Client: The target is the bacterial RNA polymerase sigma factor SigS: MIINEQKYIDNIADKGVRNRKDLDVFFNQYYAVFVSFACRYCLNEEEARDIVQDVFVSFWEQRMNFTSILTIKAFFYRSISNRILNYLRHEEVKSRYAESQLKKIQSEEFIQESVIREEVSCMIHKKIKELTPREQEVILLSLQNKSNQEIADLLSLSVPTVKTHKMHAYARLRAELEELRFLLLIL

The starting minibinder is: PSKEELLEEYFEKAVKVVDKGGMPLQSEKQYEEFRKDFRDEFEEAIEAYKKEHGKEELSEEDYRKVLWRDALQPVMIQVTIYIYQFSN

Here is the predicted structure of the unmutated complex.
Amino acid sequence: MIINEQKYIDNIADKGVRNRKDLDVFFNQYYAVFVSFACRYCLNEEEARDIVQDVFVSFWEQRMNFTSILTIKAFFYRSISNRILNYLRHEEVKSRYAESQLKKIQSEEFIQESVIREEVSCMIHKKIKELTPREQEVILLSLQNKSNQEIADLLSLSVPTVKTHKMHAYARLRAELEELRFLLLIL
Amino acid sequence: PSKEELLEEYFEKAVKVVDKGGMPLQSEKQYEEFRKDFRDEFEEAIEAYKKEHGKEELSEEDYRKVLWRDALQPVMIQVTIYIYQFSN
């Protein structure tokens, strides 16, 4: 049972990835995040997965050069971006947008920001899955800008019940989102 | 500032949060329903705050605490979920 993936990630943050067990934990946590990032720029998901897998191999060979999770993630985003640029050039795909975005991604400031965003996304996804099915339905409808009355009508609930479900869902997320608040919204 | 002026100030902040978060209000109906929900939440929270603290009149500071904690923060949490649930 994977009870403490955060505990293992915390260990990696202090010492980096030292052995195969550390790599497996890091892979399980970040592989999908890195593939999702690469998919924005690749022609198909299979090629995005191939690029990310190649970066994991390259990282393993260099793992002792990295002592913090931030520098490991920066290496991944930088390496993936570089390989996507080479991939696009090899496929003779000319895109000023892709080239501009990938060059920004290689900057130190952007990579740090992107790593933080993907960490928040993973945390939110995990916490949403811990909600009851009813709470999840209410939250998902709220994301479509449905009013409390519209949600109540769609789910055959009262408005007070919809508000209660929202309150419970937001209470479960509040502590983690408040710790990261300065990173989440424009103020 | 009056209670109503404070409510409008914070509602404008809520609209900006939704717009910048990529969840724009796309119709006058959506806008008015959003305003109604925001006001309803604020009014309910004010009455709870008065009861909890044994107060019949609230200061500007009290109104701002309630507006921030009970009306605006839920909007910020919703938009944060939207941005990061579907981020790639």

Consultant: Every structure and every verdict on binding here is a computed prediction, with no measurement behind it.

Client: How does Ile77Leu, in the binder's third helix, fare?

Consultant: It comes out behind the start in the prediction. Ile77 rests against target Tyr170, Arg174 and Leu177, whereas the leucine mutant cannot be placed reliably. The two residues are the same size, so shape probably matters here.

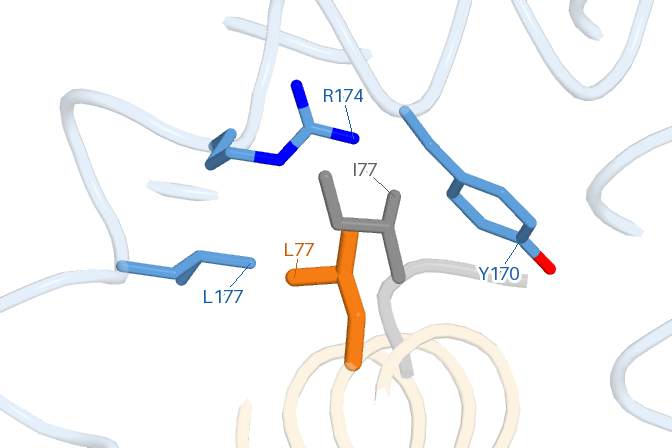
Ile77Leu, with the old side chain gray, the new one orange, and target Tyr170, Arg174 and Leu177 blue. These views use one predicted model apiece and draw its polar contacts as dashes; only those that persist from model to model count as bonds in the text.

Client: What about Met76Asp, next door?

Consultant: The prediction puts it about level with the start, which stays. Methionine grazes target Leu187, while aspartate forms a salt bridge with target Arg181, and binder Gln85 meets target Ile124. These contacts bring no evident advantage.

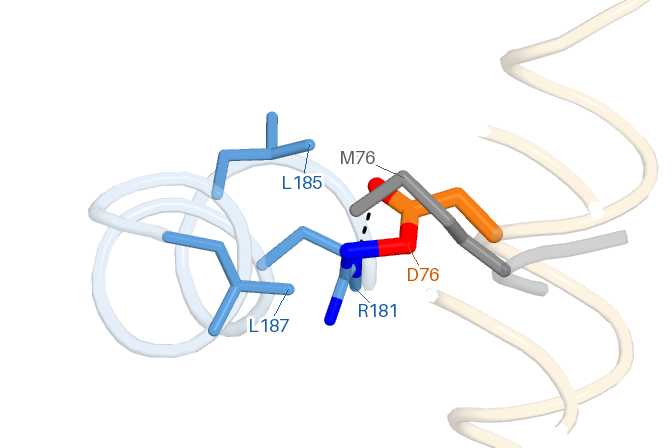
Met76Asp beside target Arg181, Leu185 and Leu187.

Client: And Thr80Leu, in the same helix?

Consultant: This mutant falls behind. Threonine lies against target Leu177, and with leucine no dependable binding arrangement emerges. The larger side chain may not fit.

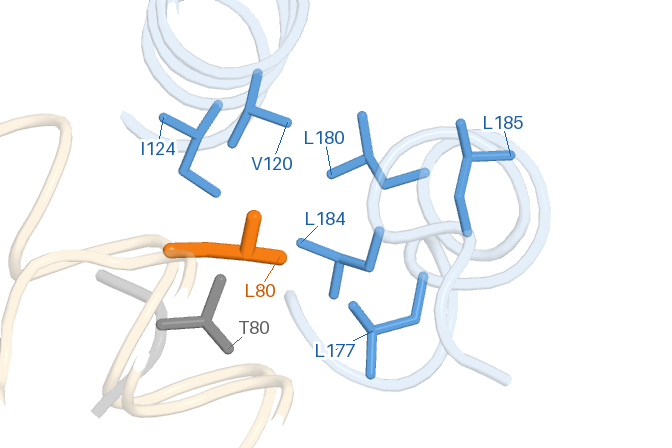
Thr80Leu among target residues including Ile124, Leu177 and Leu180.

Client: What does Lys20Ile do in the first helix?

Consultant: It also trails the start. Lysine touches target Ile186, which might seem a good partner for isoleucine, but the mutant's placement is too uncertain to explain the setback.

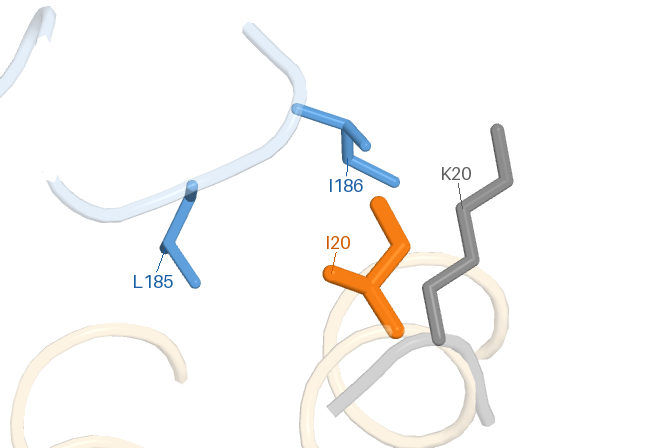
Lys20Ile laid onto the earlier design's pose, near target Leu185 and Ile186.

Client: How about Gln78Leu, in the third helix?

Consultant: It comes out ahead in the prediction and becomes the best design so far. Glutamine touches target Ser142 and hydrogen-bonds to target Tyr170. Leucine gives up that bond but nestles against both residues and target Leu143, suggesting that this patch prefers a nonpolar partner.

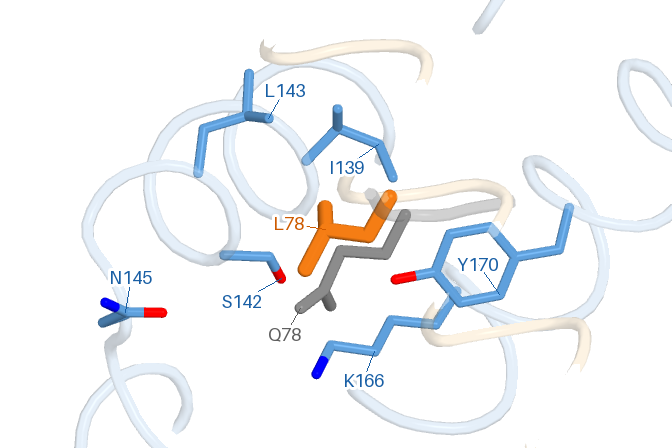
Gln78Leu with target residues including Ser142, Leu143 and Tyr170.

Client: With Leu78 in place, what follows from Glu33Tyr in the second helix?

Consultant: Roughly a tie, so Glu33 stays. Tyrosine keeps the contact with target Ser147 and lies against target Glu150, removing a close pairing of negative charges. However, binder Met76 and Leu78 lose touch with target Leu187 and Tyr170, respectively, which may offset any relief.

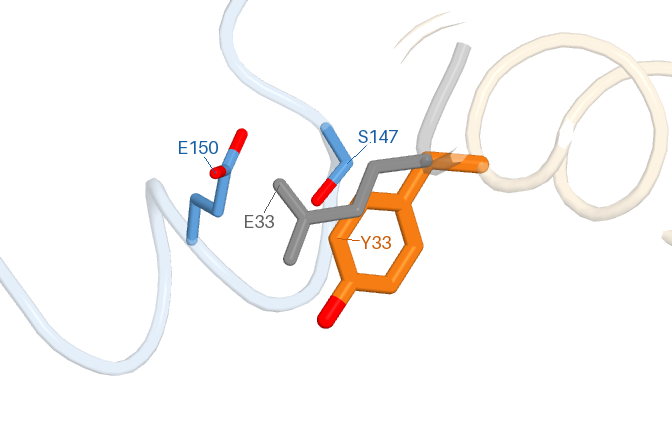
Glu33Tyr beside target Ser147 and Glu150.

Client: And Tyr82Arg, in the third helix?

Consultant: It finishes about even and is not kept. Either side chain leans on target Leu143, so the ring seems dispensable. Elsewhere, binder Arg69 and Thr80 gain contacts, while binder Ile81 loses target Ile124 and binder Tyr84 loses its backbone hydrogen bond to target Ser121.

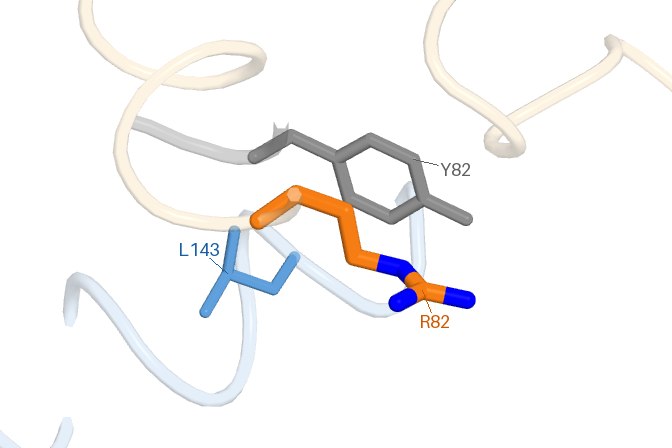
Tyr82Arg next to target Leu143.

Client: Where does the neighboring substitution Ile81Leu land?

Consultant: Behind the best design so far. Isoleucine reaches a hydrophobic cluster of target Ile124, Ile139, Leu143 and Leu173. Leucine retains Ile124 and picks up target Ile128 but leaves the others, probably because its branching points the side chain differently.

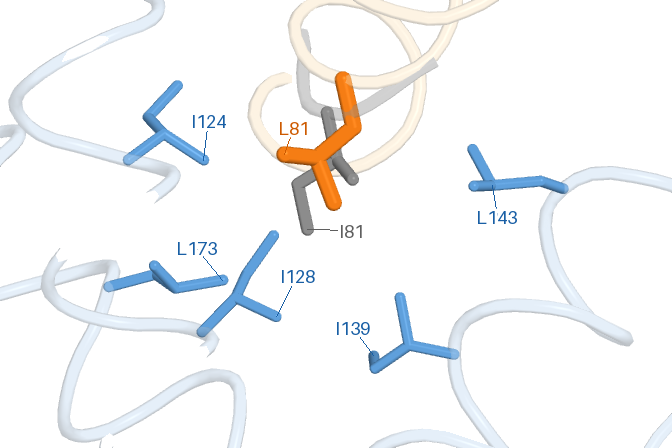
Ile81Leu amid target Ile124, Ile128, Ile139, Leu143 and Leu173.

Client: What about Glu44Asp, in the second helix?

Consultant: The prediction places it ahead, and it is carried forward with Leu78. Both acids form a salt bridge with target Lys163. Binder Arg69 now meets target Arg174, while binder Met76 and Ile81 lose target Leu187 and Leu173, respectively. The shorter acid may seat the helices better, though the contacts don't settle it.

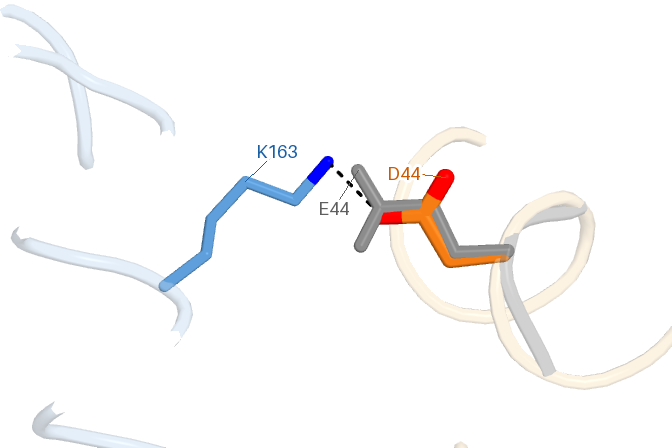
Glu44Asp near target Lys163, with the old binder laid onto the new pose.

Client: How does Gln85Arg do, late in the third helix?

Consultant: It holds level, and Gln85 remains. Glutamine hydrogen-bonds to the backbone of target Ser121, a residue arginine only brushes. That bond appears to count for little.

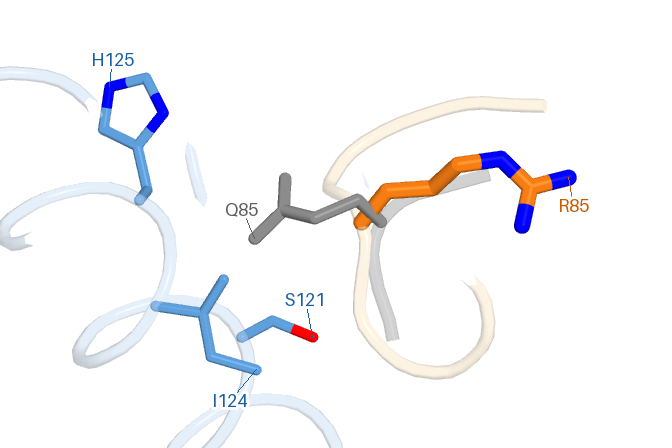
Gln85Arg with target Ser121, Ile124 and His125.

Client: And Met23Ile, in the loop after the first helix?

Consultant: That mutant comes out far behind in the prediction. Methionine lies against target Leu143 while its backbone hydrogen-bonds to target Asn145. Isoleucine loses both interactions and merely skims Asn145. A shorter side chain that branches near the backbone probably cannot reproduce this fit.

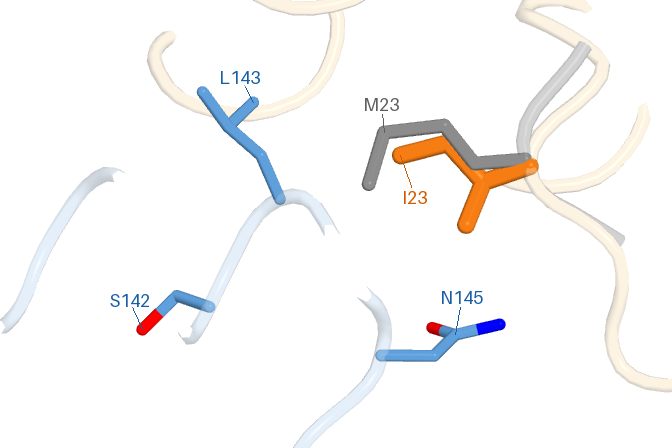
Met23Ile beside target Ser142, Leu143 and Asn145.

Client: What happens with Val18Lys, in the first helix?

Consultant: It moves ahead, joining Leu78 and Asp44 in the best design so far. Valine has no lasting target contact, but the longer lysine donates a hydrogen bond to target Asn145. Binder Glu41 also gains a hydrogen bond to target Asn148 and a salt bridge with target Lys166, so part of the predicted benefit may be indirect.

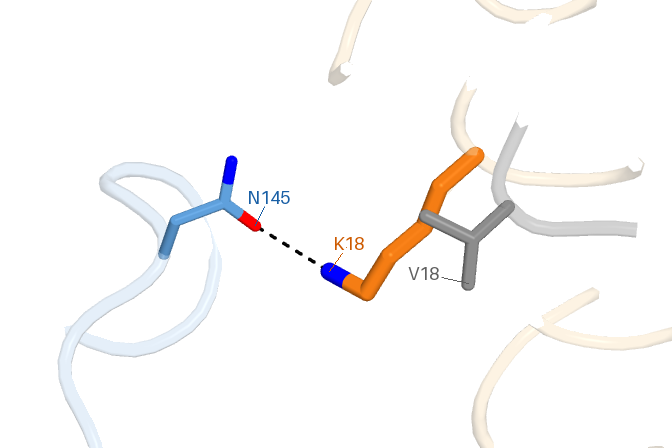
Val18Lys next to target Asn145.

Client: How about Ser87Gln, in the binder's tail?

Consultant: There is little to separate them, so serine stays. Its backbone hydrogen bond to target Arg117 gives way to a glancing contact, at no apparent cost.

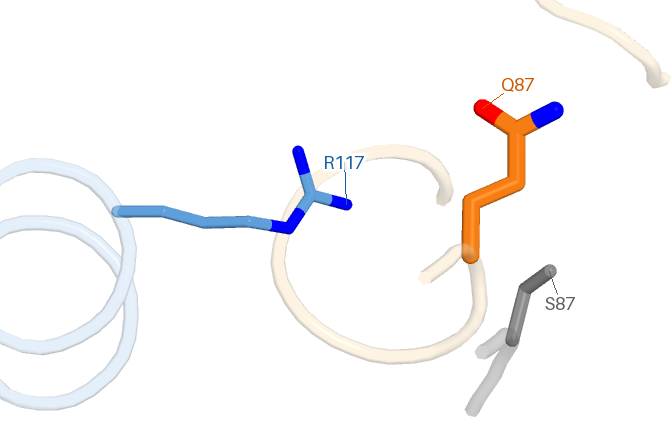
Ser87Gln near target Arg117.

Client: And Met76Leu, back in the third helix?

Consultant: Level again, and Met76 is retained. Both residues rest on target Leu184, though binder Lys20 loses its packing against target Leu187. Since aspartate also ties here, the position looks tolerant.

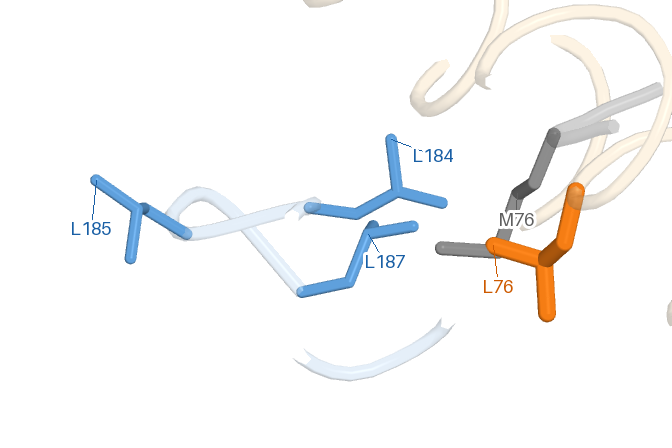
Met76Leu with target Leu184, Leu185 and Leu187.

Client: What does Asp70Leu do, earlier in that helix?

Consultant: It drops far behind in the prediction. Aspartate hardly reaches target Arg174, leucine makes no steady contact, and the binder sits differently on the target. Such sparse contacts don't explain so large a loss, although the acid may help set the binder's orientation.

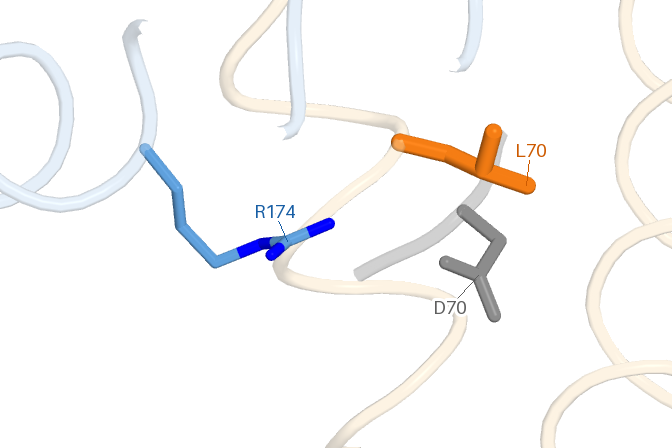
Asp70Leu beside target Arg174.

Client: How does Pro24Lys fare in the first loop?

Consultant: About even, so proline stays. Its backbone hydrogen bond to target Asn145 fades to a faint touch with lysine, and binder Lys20 slips off target Leu187. Neither interaction seems decisive.

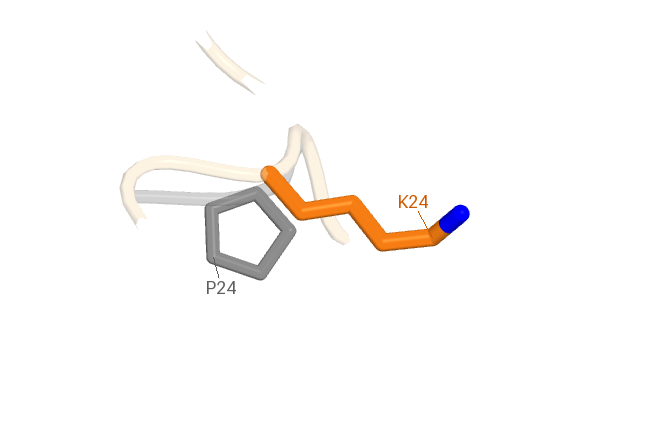
Pro24Lys, with no target residue close enough to be drawn.

Client: And Gln85Asn, in the third helix?

Consultant: It ties with the best design so far and is not adopted. Glutamine here hydrogen-bonds to the backbone and side chain of target Ser121 and lies against target Ile124 and His125. The shorter asparagine just grazes His125, and binder Ser87 loses its bond to target Arg117. As with arginine, shedding these contacts makes little predicted difference.

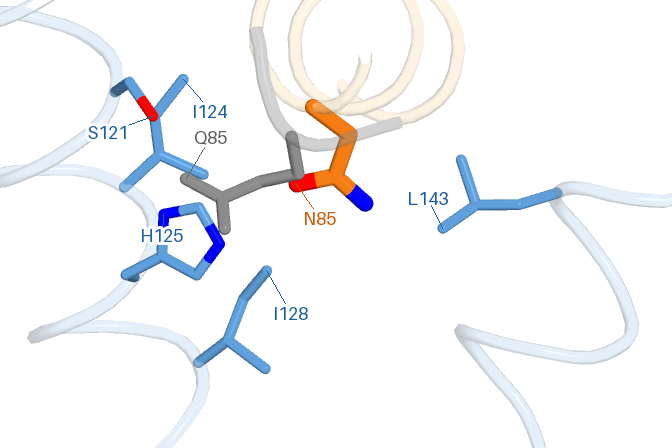
Gln85Asn among target residues including Ser121, Ile124 and His125.

Client: Which design is best overall?

Consultant: The one combining Gln78Leu, Glu44Asp and Val18Lys. It comes out far ahead of the start in the prediction, with a confidently modelled interface.

Its sequence is: PSKEELLEEYFEKAVKVKDKGGMPLQSEKQYEEFRKDFRDEFEDAIEAYKKEHGKEELSEEDYRKVLWRDALQPVMILVTIYIYQFSN

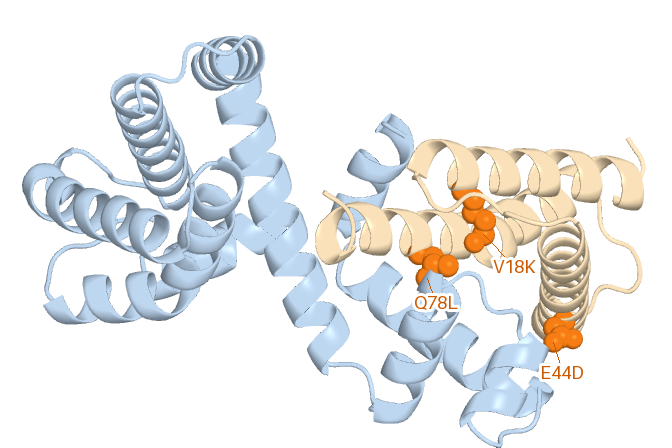
The final complex, with the target pale blue, the binder pale orange, and the Val18Lys, Glu44Asp and Gln78Leu side chains as orange spheres.

Client: What does this target want from a binder?

Consultant: The predictions favor a closely fitted hydrophobic face on the third helix. Binder Ile77 meets target Tyr170, Leu173 and Arg174; binder Leu78 meets target Ser142, Leu143 and Tyr170; and binder Ile81 meets target Ile124, Ile128 and Leu143. From the loop, the flexible Met23 also covers target Leu143 and bonds through its backbone to target Asn145.

Around that core, they favor polar partners of suitable length: lysine at binder position 18 for target Asn145, and aspartate at 44 for target Lys163. Binder Asp37, Asp40, Glu41 and Tyr84 make contacts too, but no mutant tests them. Positions 24, 33, 76, 82, 85 and 87 accept the substitutions tried without clear gain.

The predictions argue against leucine at binder positions 70, 77, 80 and 81, and isoleucine at 20 and 23, with the largest penalties at 23 and 70. Nonpolar side chains appear to help only where their shape suits the surface.